The starting design was a 117-residue nanobody (VHH) directed at a DUF493 domain-containing protein from Lentisphaerota. All structures and binding effects were predicted from modelled interfaces, and none was measured. Residues are numbered sequentially along each chain, not by an antibody scheme.

Target: MVHQPHNEQQLQFPLLWHGRLLTVAPGDDVAAAVEGIYGGMQLADGVIKRGRSSSGGKYQSWELHAQLPDRATMLALFAALEAIPGVKMLL

Starting design: EVQLVESGGGLVQTGGSLRLSCTASGSTISSNAMGWYRQVPGTQYELVAGILRSGRITYEDSVKGRFTISRDNAKNTLYLQMNSLKPEDTGMYYCAGKFLFLPGASWGQGTQVTVSS

In silico complex, binder last:
Amino acid sequence: MVHQPHNEQQLQFPLLWHGRLLTVAPGDDVAAAVEGIYGGMQLADGVIKRGRSSSGGKYQSWELHAQLPDRATMLALFAALEAIPGVKMLL
Amino acid sequence: EVQLVESGGGLVQTGGSLRLSCTASGSTISSNAMGWYRQVPGTQYELVAGILRSGRITYEDSVKGRFTISRDNAKNTLYLQMNSLKPEDTGMYYCAGKFLFLPGASWGQGTQVTVSS
Repeated sequence: MVHQPHNEQQLQFPLLWHGRLLTVAPGDDVAAAVEGIYGGMQLADGVIKRGRSSSGGKYQSWELHAQLPDRATMLALFAALEAIPGVKMLL
Repeated sequence: EVQLVESGGGLVQTGGSLRLSCTASGSTISSNAMGWYRQVPGTQYELVAGILRSGRITYEDSVKGRFTISRDNAKNTLYLQMNSLKPEDTGMYYCAGKFLFLPGASWGQGTQVTVSS
């Protein structure tokens, strides 16, 4: 059995999750894609807001919030977000 | 608390190489999104390279073919191998990661890379 370090706590659900998505700019379809993912996973409280652009205009950041009911939903959400065309990073 | 500590920066001539390291404490880096960012004086942070939770790797276009991101899970360390360095690569390089038990991303303090002609 693999021992977990003392600071790697189990997450408590439901979890108010905050994340940042980095996409190619301008990312005009990103908000709709994320809202579609939220809807398909019944995350009615899910939020996406446009953040700052990179100084060169190549990338667009997005602020994400959602209340996640369990770990399975969290992992599925992250996989779906990372699969959106144009996503460079999910933080 | 998660701490990220970068090392490996320095002064190097055009065409040279550097290897940046980022060692995490307080959590493992495996299965977490990790990345390298840089700030050129007078600009905002720009993504240089990242490893997504899926394991997919992404690079900024200007570094493709020259930089390689990797990680060593046993050492809990993220790397950026930087080859064929150009003066345009000069900047402060930061490691960042998203650890699932924290509400926000964790950032290191940065390591300076200076490429001289």

The nanobody sat across a helix and neighbouring strands of the target. In CDR2, Leu52 lay against target Glu82, Lys88 and Met89, and Thr58 against Lys88. Binder Arg53, Ser54 and Arg56 hydrogen-bonded to the helical Glu82, and Arg53 also covered target Phe78. In CDR3, Lys98 reached target His18 and Leu91, and Leu100 met Phe78. From the framework, Tyr37 and Leu47 rested on target Leu91 and Leu22 respectively, Glu46 engaged target Ser54 and Ser55, and Glu60 formed a salt bridge with target Lys58.

## Variant 1: p.Gly35Lys/p.Arg53Lys

Binder Gly35, in CDR1, grazed target Met89, while Arg53 lay on Phe78 and made a backbone hydrogen bond to Glu82. Checked in silico, the pair looked like a downgrade from the starting design, which remained the current lead. The variant could not be placed reliably on the target. Crowding by Lys35 or loss of arginine's flat guanidinium group could have been responsible.

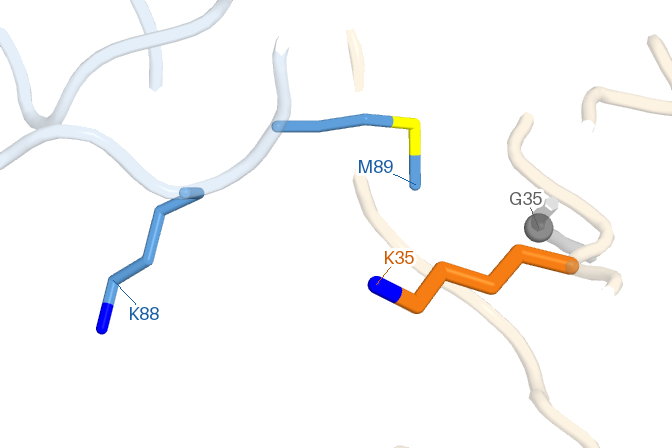
Binder p.Gly35Lys near target Lys88 and Met89, with the old side chain gray, the new one orange and target residues blue. The close-ups each come from a single predicted structure, whose polar contacts are dashed; some don't hold up in repeat predictions, and the text doesn't count them.

## Variant 2: p.Phe101Ser

Phe101, in CDR3, only brushed target Gln9 and Leu11. The variant was predicted to be the stronger binder and became the current lead. Ser101 stayed marginally in touch with Leu11, and binder Leu47 gained contact with target Lys88. A large aromatic ring with so little to bury against was probably dispensable, although the local contacts did not explain the gain.

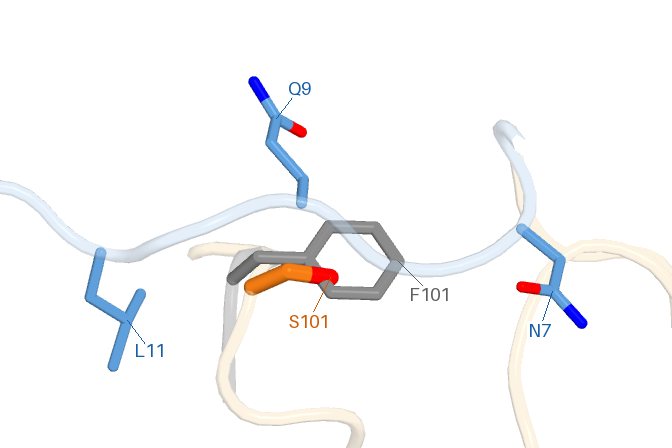
Binder p.Phe101Ser with target Asn7, Gln9 and Leu11.

## Variant 3: p.Ser27Gln/p.Met34Trp/p.Ser54Met/p.Lys98Ile

In CDR1, Ser27 and Met34 skimmed target Asn7 and Met89 respectively. Binder Ser54 hydrogen-bonded to Glu82, and Lys98 bonded to the His18 backbone while lying against Leu91. Predicted binding deteriorated relative to the current lead, and the set was dropped. No dependable binding mode emerged. Two polar side chains had been lost, and tryptophan may have strained position 34, which usually faces the nanobody core, but no single cause could be assigned.

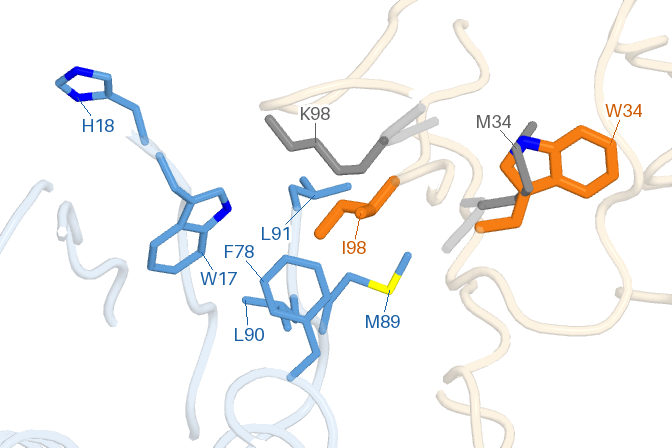
Binder p.Lys98Ile and p.Met34Trp with target Trp17, His18, Phe78, Met89, Leu90 and Leu91.

## Variant 4: p.Lys98Leu/p.Pro103Ala

Both mutations fell in CDR3, where Lys98 contacted the target's His18 backbone and Leu91, and Pro103 just reached His18. Carrying them, the modelled complex appeared far more stable, and this variant became the current lead.

Leu98 gave up the hydrogen bond and nestled against target Phe78, Leu90 and Leu91, while Ala103 settled on Leu11 and Leu15. Binder Leu100 gained target Leu75, Trp107 gained Leu91, and Asp61 formed a salt bridge with Lys58. Contacts were lost between binder Arg53 and target Phe78, binder Glu60 and target Tyr59, and the binder Ser54 backbone and target Glu82.

Leucine plausibly suited this nonpolar patch better than a charged lysine, and removing proline may have let the loop relax onto the target. Neither mutation was tested alone, and the isoleucine in variant 3 cautioned that a nonpolar residue at 98 did not guarantee a gain.

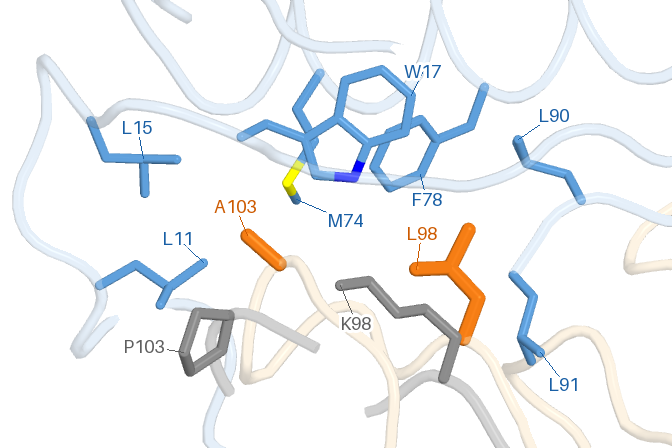
Binder p.Lys98Leu and p.Pro103Ala with target Leu11, Leu15, Trp17, Met74, Phe78, Leu90 and Leu91.

## Variant 5: p.Gly26Met

Gly26, in CDR1, had no persistent contact with the target. The substitution was about neutral for predicted affinity and was not retained. Met26 found no partner either, consistent with a position outside the interface.

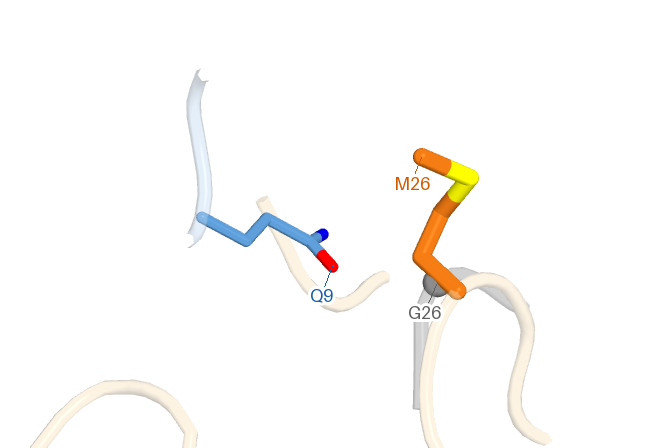
Binder p.Gly26Met with target Gln9.

## Variant 6: p.Ser31Gln/p.Ile51Leu/p.Leu52Ile/p.Leu102Met

Binder Ser31 was clear of the target, Ile51 grazed Met89, Leu52 rested on Glu82 and Met89, and Leu102 brushed Leu11. In silico, the combination looked like a large downgrade, and the current lead stood. Each new residue kept its predecessor's contacts, and binder Ala96 additionally met target Leu91, so the contacts left the loss unexplained. One possibility was that β-branched Ile52 fitted the same surface less closely than leucine.

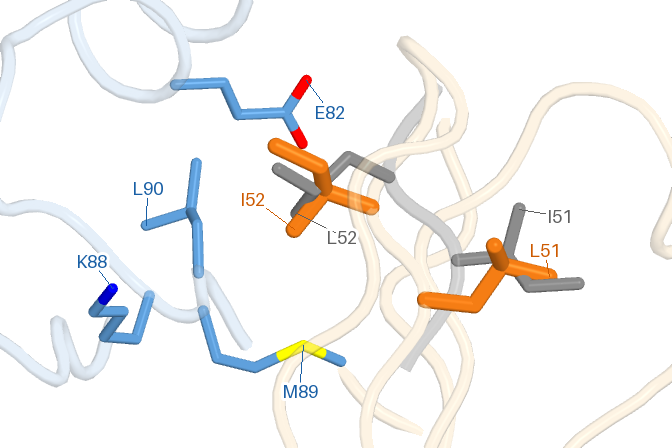
Binder p.Leu52Ile and p.Ile51Leu with target Glu82, Lys88, Met89 and Leu90.

## Variant 7: p.Ile51Val

Ile51, in CDR2, made only glancing contact with target Met89. The variant was predicted to bind about as strongly as the current lead and was not adopted. Val51 kept that faint contact, suggesting that the missing carbon had contributed little to the interface.

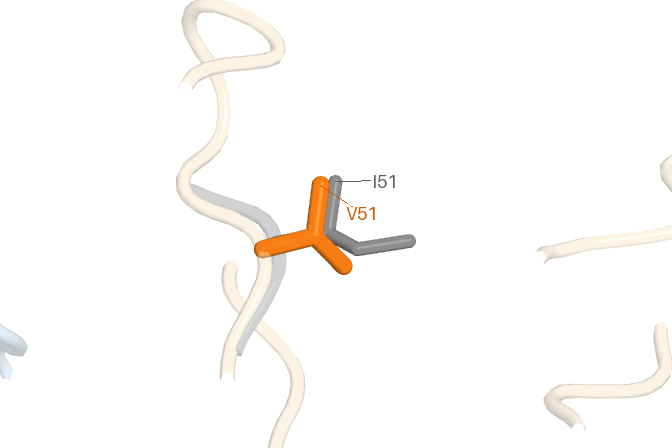
Close-up of binder p.Ile51Val, with no target residue near enough to be drawn.

## Variant 8: p.Thr28Ala/p.Tyr59Lys/p.Leu100Gly/p.Ala105Val

Binder Thr28 made no stable contact, and binder Tyr59 skimmed target Tyr59 and Lys88. In CDR3, Leu100 lay along the target helix at Met74, Leu75 and Phe78, and Ala105 sat on Leu91. Computed binding deteriorated sharply, and the set was discarded. The modelling settled on no trustworthy complex. Glycine may have loosened CDR3, or valine may have crowded target Leu91, but these effects were not separated.

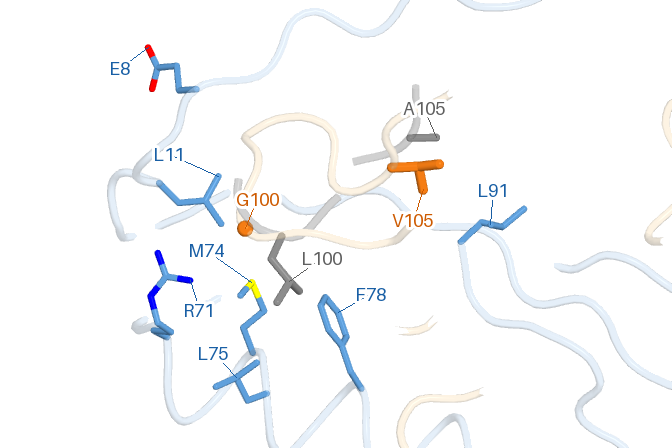
Binder p.Leu100Gly and p.Ala105Val with target Glu8, Leu11, Arg71, Met74, Leu75, Phe78 and Leu91.

## Variant 9: p.Asn32Glu/p.Ile57Leu/p.Leu100Ala/p.Gly104Arg

Of these binder residues, only Leu100 consistently engaged the target, at Met74, Leu75 and Phe78. With all four mutations, the modelled complex appeared more stable, and the variant became the current lead.

Glu32, Leu57 and Arg104 remained off the interface, and Ala100 only lightly touched target Leu11, Arg71, Met74, Leu75 and Phe78. Binder Arg53, however, regained Phe78 and formed a salt bridge with Glu82. A smaller residue at 100 may have let CDR2 sit better on the helix, with alanine restraining the backbone more than the glycine of variant 8. The gain could be credited only to the set.

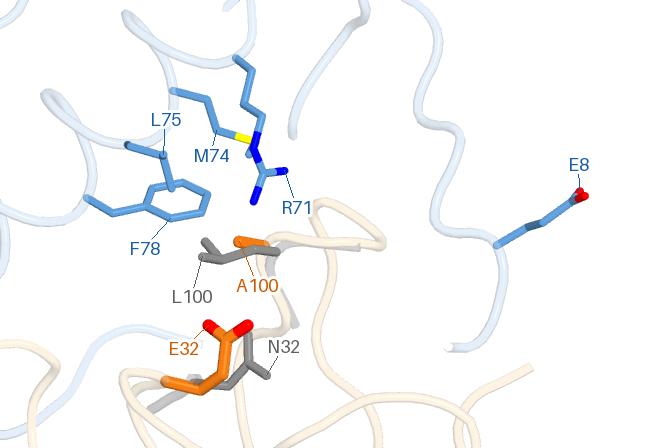
Binder p.Leu100Ala and p.Asn32Glu with target Glu8, Arg71, Met74, Leu75 and Phe78.

## Variant 10: p.Leu52Tyr/p.Ser54Leu

In CDR2, Leu52 lay against target Glu82 and Met89, and Ser54 now only grazed Glu82. The substitutions greatly reduced predicted affinity and were not kept.

Tyr52 left Glu82, hydrogen-bonded to the target backbone at Val87 and Lys88, and leaned on Lys88 and Met89. Leu54 had no lasting contact. Hydrogen bonds appeared from binder Thr58 to target Lys88 and from the Ala103 backbone to Trp17. However, binder Glu46 and Arg56 lost their bonds to target Ser55 and Val87 respectively, and Ala103 left Leu15. The larger ring may have shifted the whole nanobody, at a cost the new bonds did not repay.

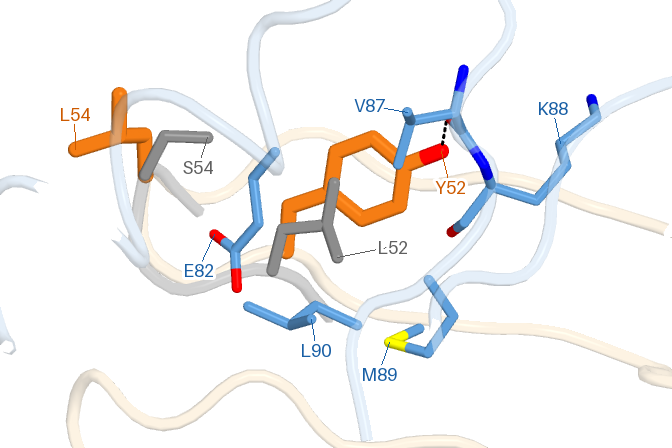
Binder p.Leu52Tyr and p.Ser54Leu with target Glu82, Val87, Lys88, Met89 and Leu90.

## Variant 11: p.Leu102Ile

Leu102, in CDR3, brushed target Leu11. Checked in silico, the exchange made little difference, and the current lead was unchanged. Ile102 touched Leu11 just as lightly, so side-chain branching probably mattered little at this edge.

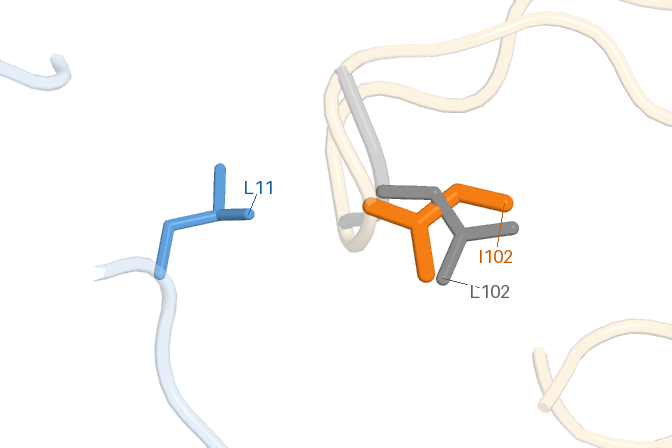
Binder p.Leu102Ile with target Leu11.

## Variant 12: p.Arg53Lys

Binder Arg53 lay against target Phe78 and Glu82, holding the latter by a salt bridge and a backbone hydrogen bond. The variant was predicted to be the weaker binder and was set aside. Lys53 kept the backbone bond and side-chain contact with Glu82 but lost both Phe78 and the salt bridge. Positive charge alone seemed insufficient, perhaps because arginine's broad guanidinium can cover an aromatic ring while pairing with a carboxylate.

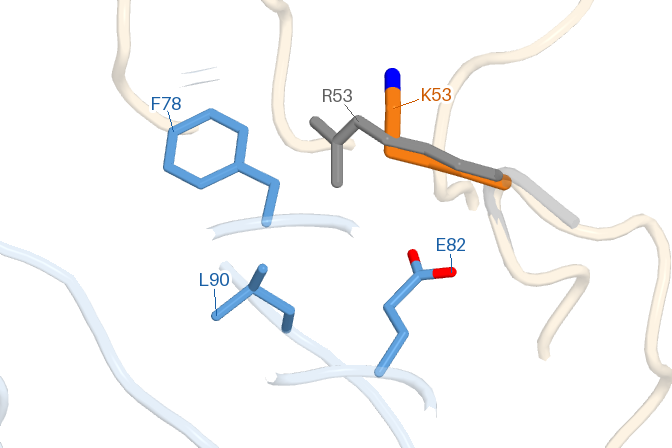
Binder p.Arg53Lys with target Phe78, Glu82 and Leu90.

## Variant 13: p.Gly35Lys

Binder Gly35 lay just within reach of target Met89. Predicted binding deteriorated markedly, and glycine was retained. As in variant 1, no reliable complex was obtained, and here the mutation acted alone. There was probably no room for a long, charged side chain against the target strand.

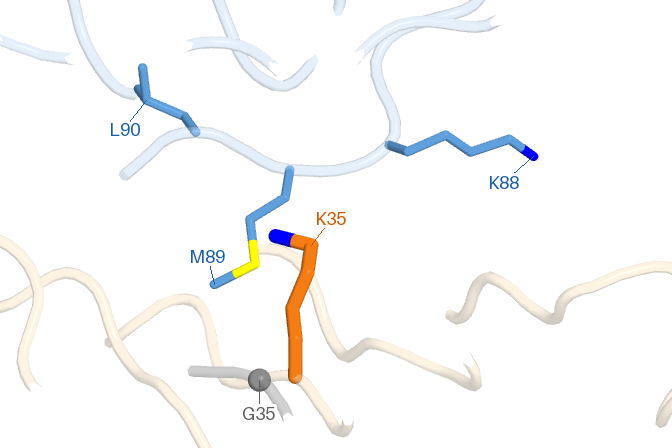
Binder p.Gly35Lys with target Lys88, Met89 and Leu90.

## Variant 14: p.Gly26Thr/p.Leu52Lys/p.Leu102Lys/p.Ala103Leu

Binder Gly26 was off the interface, Leu52 rested on target Glu82 and Met89, Leu102 skimmed Leu11, and Ala103 sat on Leu11 and Leu15. Carrying these mutations, the modelled complex appeared far less stable, and the current lead stood.

Positions 26, 102 and 103 kept their contact patterns, but Lys52 moved to target Lys88 and the Val87 backbone. Binder Leu47 shifted from Lys88 to Met89, Thr58 also met Met89, and the Ala100 backbone bonded to Arg71. Binder Arg53 lost Phe78, and Arg56 lost its bond to Glu82. Replacing a nonpolar contact with a positive charge beside target Lys88 may have unseated CDR2, although this mutation was not isolated.

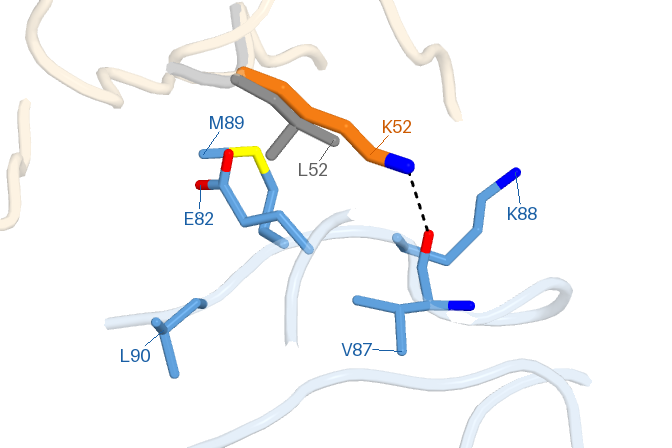
Binder p.Leu52Lys with target Glu82, Val87, Lys88, Met89 and Leu90.

## Variant 15: p.Ala33Val/p.Thr58Trp/p.Leu98Phe/p.Ala105Trp

Binder Ala33 grazed target Glu82, Met89 and Leu90, and Thr58 lay on Lys88. Leu98 contacted Phe78, Leu90 and Leu91, and Ala105 adjoined Leu91. The substitutions greatly reduced predicted affinity and were dropped. No credible binding mode was found. All four added bulk at or near the interface, so overcrowding was a likely cause.

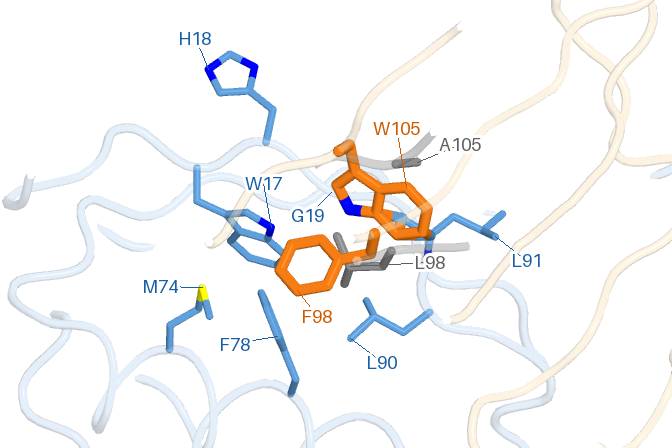
Binder p.Leu98Phe and p.Ala105Trp with target Trp17, His18, Gly19, Met74, Phe78, Leu90 and Leu91.

## Variant 16: p.Arg53Tyr

Binder Arg53 spanned target Phe78 and Glu82, with a salt bridge and a backbone hydrogen bond to the glutamate. In silico, tyrosine looked like a downgrade and was not adopted. Tyr53 kept Phe78 and the backbone bond but lost the salt bridge and its close fit against Glu82. Binder Leu47 gained target Met89, and the binder Ser54 backbone bonded to Glu82. Together with variant 12, this suggested that the site favored both a flat surface and a positive charge.

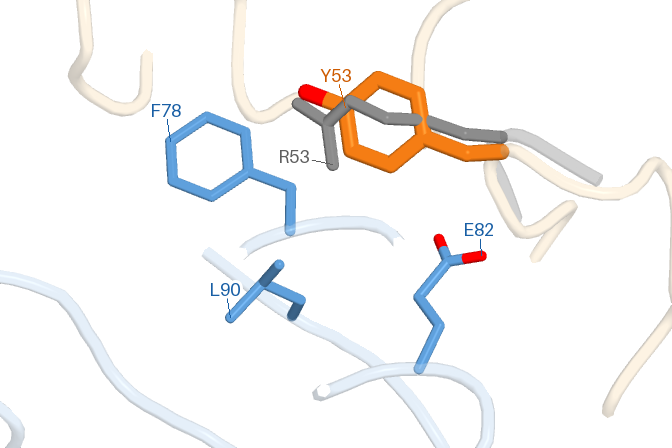
Binder p.Arg53Tyr with target Phe78, Glu82 and Leu90.

## Final design

The best design was variant 9, carrying p.Asn32Glu/p.Ile57Leu/p.Lys98Leu/p.Leu100Ala/p.Phe101Ser/p.Pro103Ala/p.Gly104Arg. It was predicted to bind far better than the starting design, through a confidently modelled interface.

Final design: EVQLVESGGGLVQTGGSLRLSCTASGSTISSEAMGWYRQVPGTQYELVAGILRSGRLTYEDSVKGRFTISRDNAKNTLYLQMNSLKPEDTGMYYCAGLFASLARASWGQGTQVTVSS

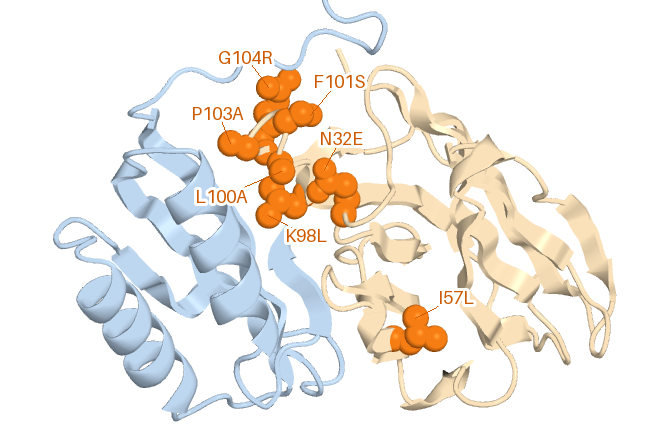
The final complex, with the target pale blue, the binder pale orange and side chains that differ from the start shown as orange spheres.

## What the predictions favored

The predictions favored nonpolar CDR3 side chains of modest size: Leu98 against target Phe78, Leu90 and Leu91, Ala103 against Leu11 and Leu15, and Ala105 beside Leu91. Small residues served at binder positions 100 and 101.

In CDR2, arginine at 53 was preferred to lysine or tyrosine, engaging both Phe78 and Glu82 on the target helix. Leucine at 52 covered target Glu82 and Met89, and every variant replacing it fared far worse, though always with other mutations present. Binder Arg56 bonded to the target backbone at Glu82 and Val87, and Thr58 rested on Lys88. The framework supplied nonpolar contacts from Tyr37 and Leu47 around target Leu22, hydrogen bonds from Gln44 and Glu46 to the target's Ser53–Ser55 loop, and a salt bridge from Glu60 to target Lys58.

The predictions argued against lysine in place of binder Gly35, against adding bulk at several contact positions at once and, less certainly, against glycine at 100. Single changes at the peripheral binder positions 26, 51 and 102 offered no predicted benefit.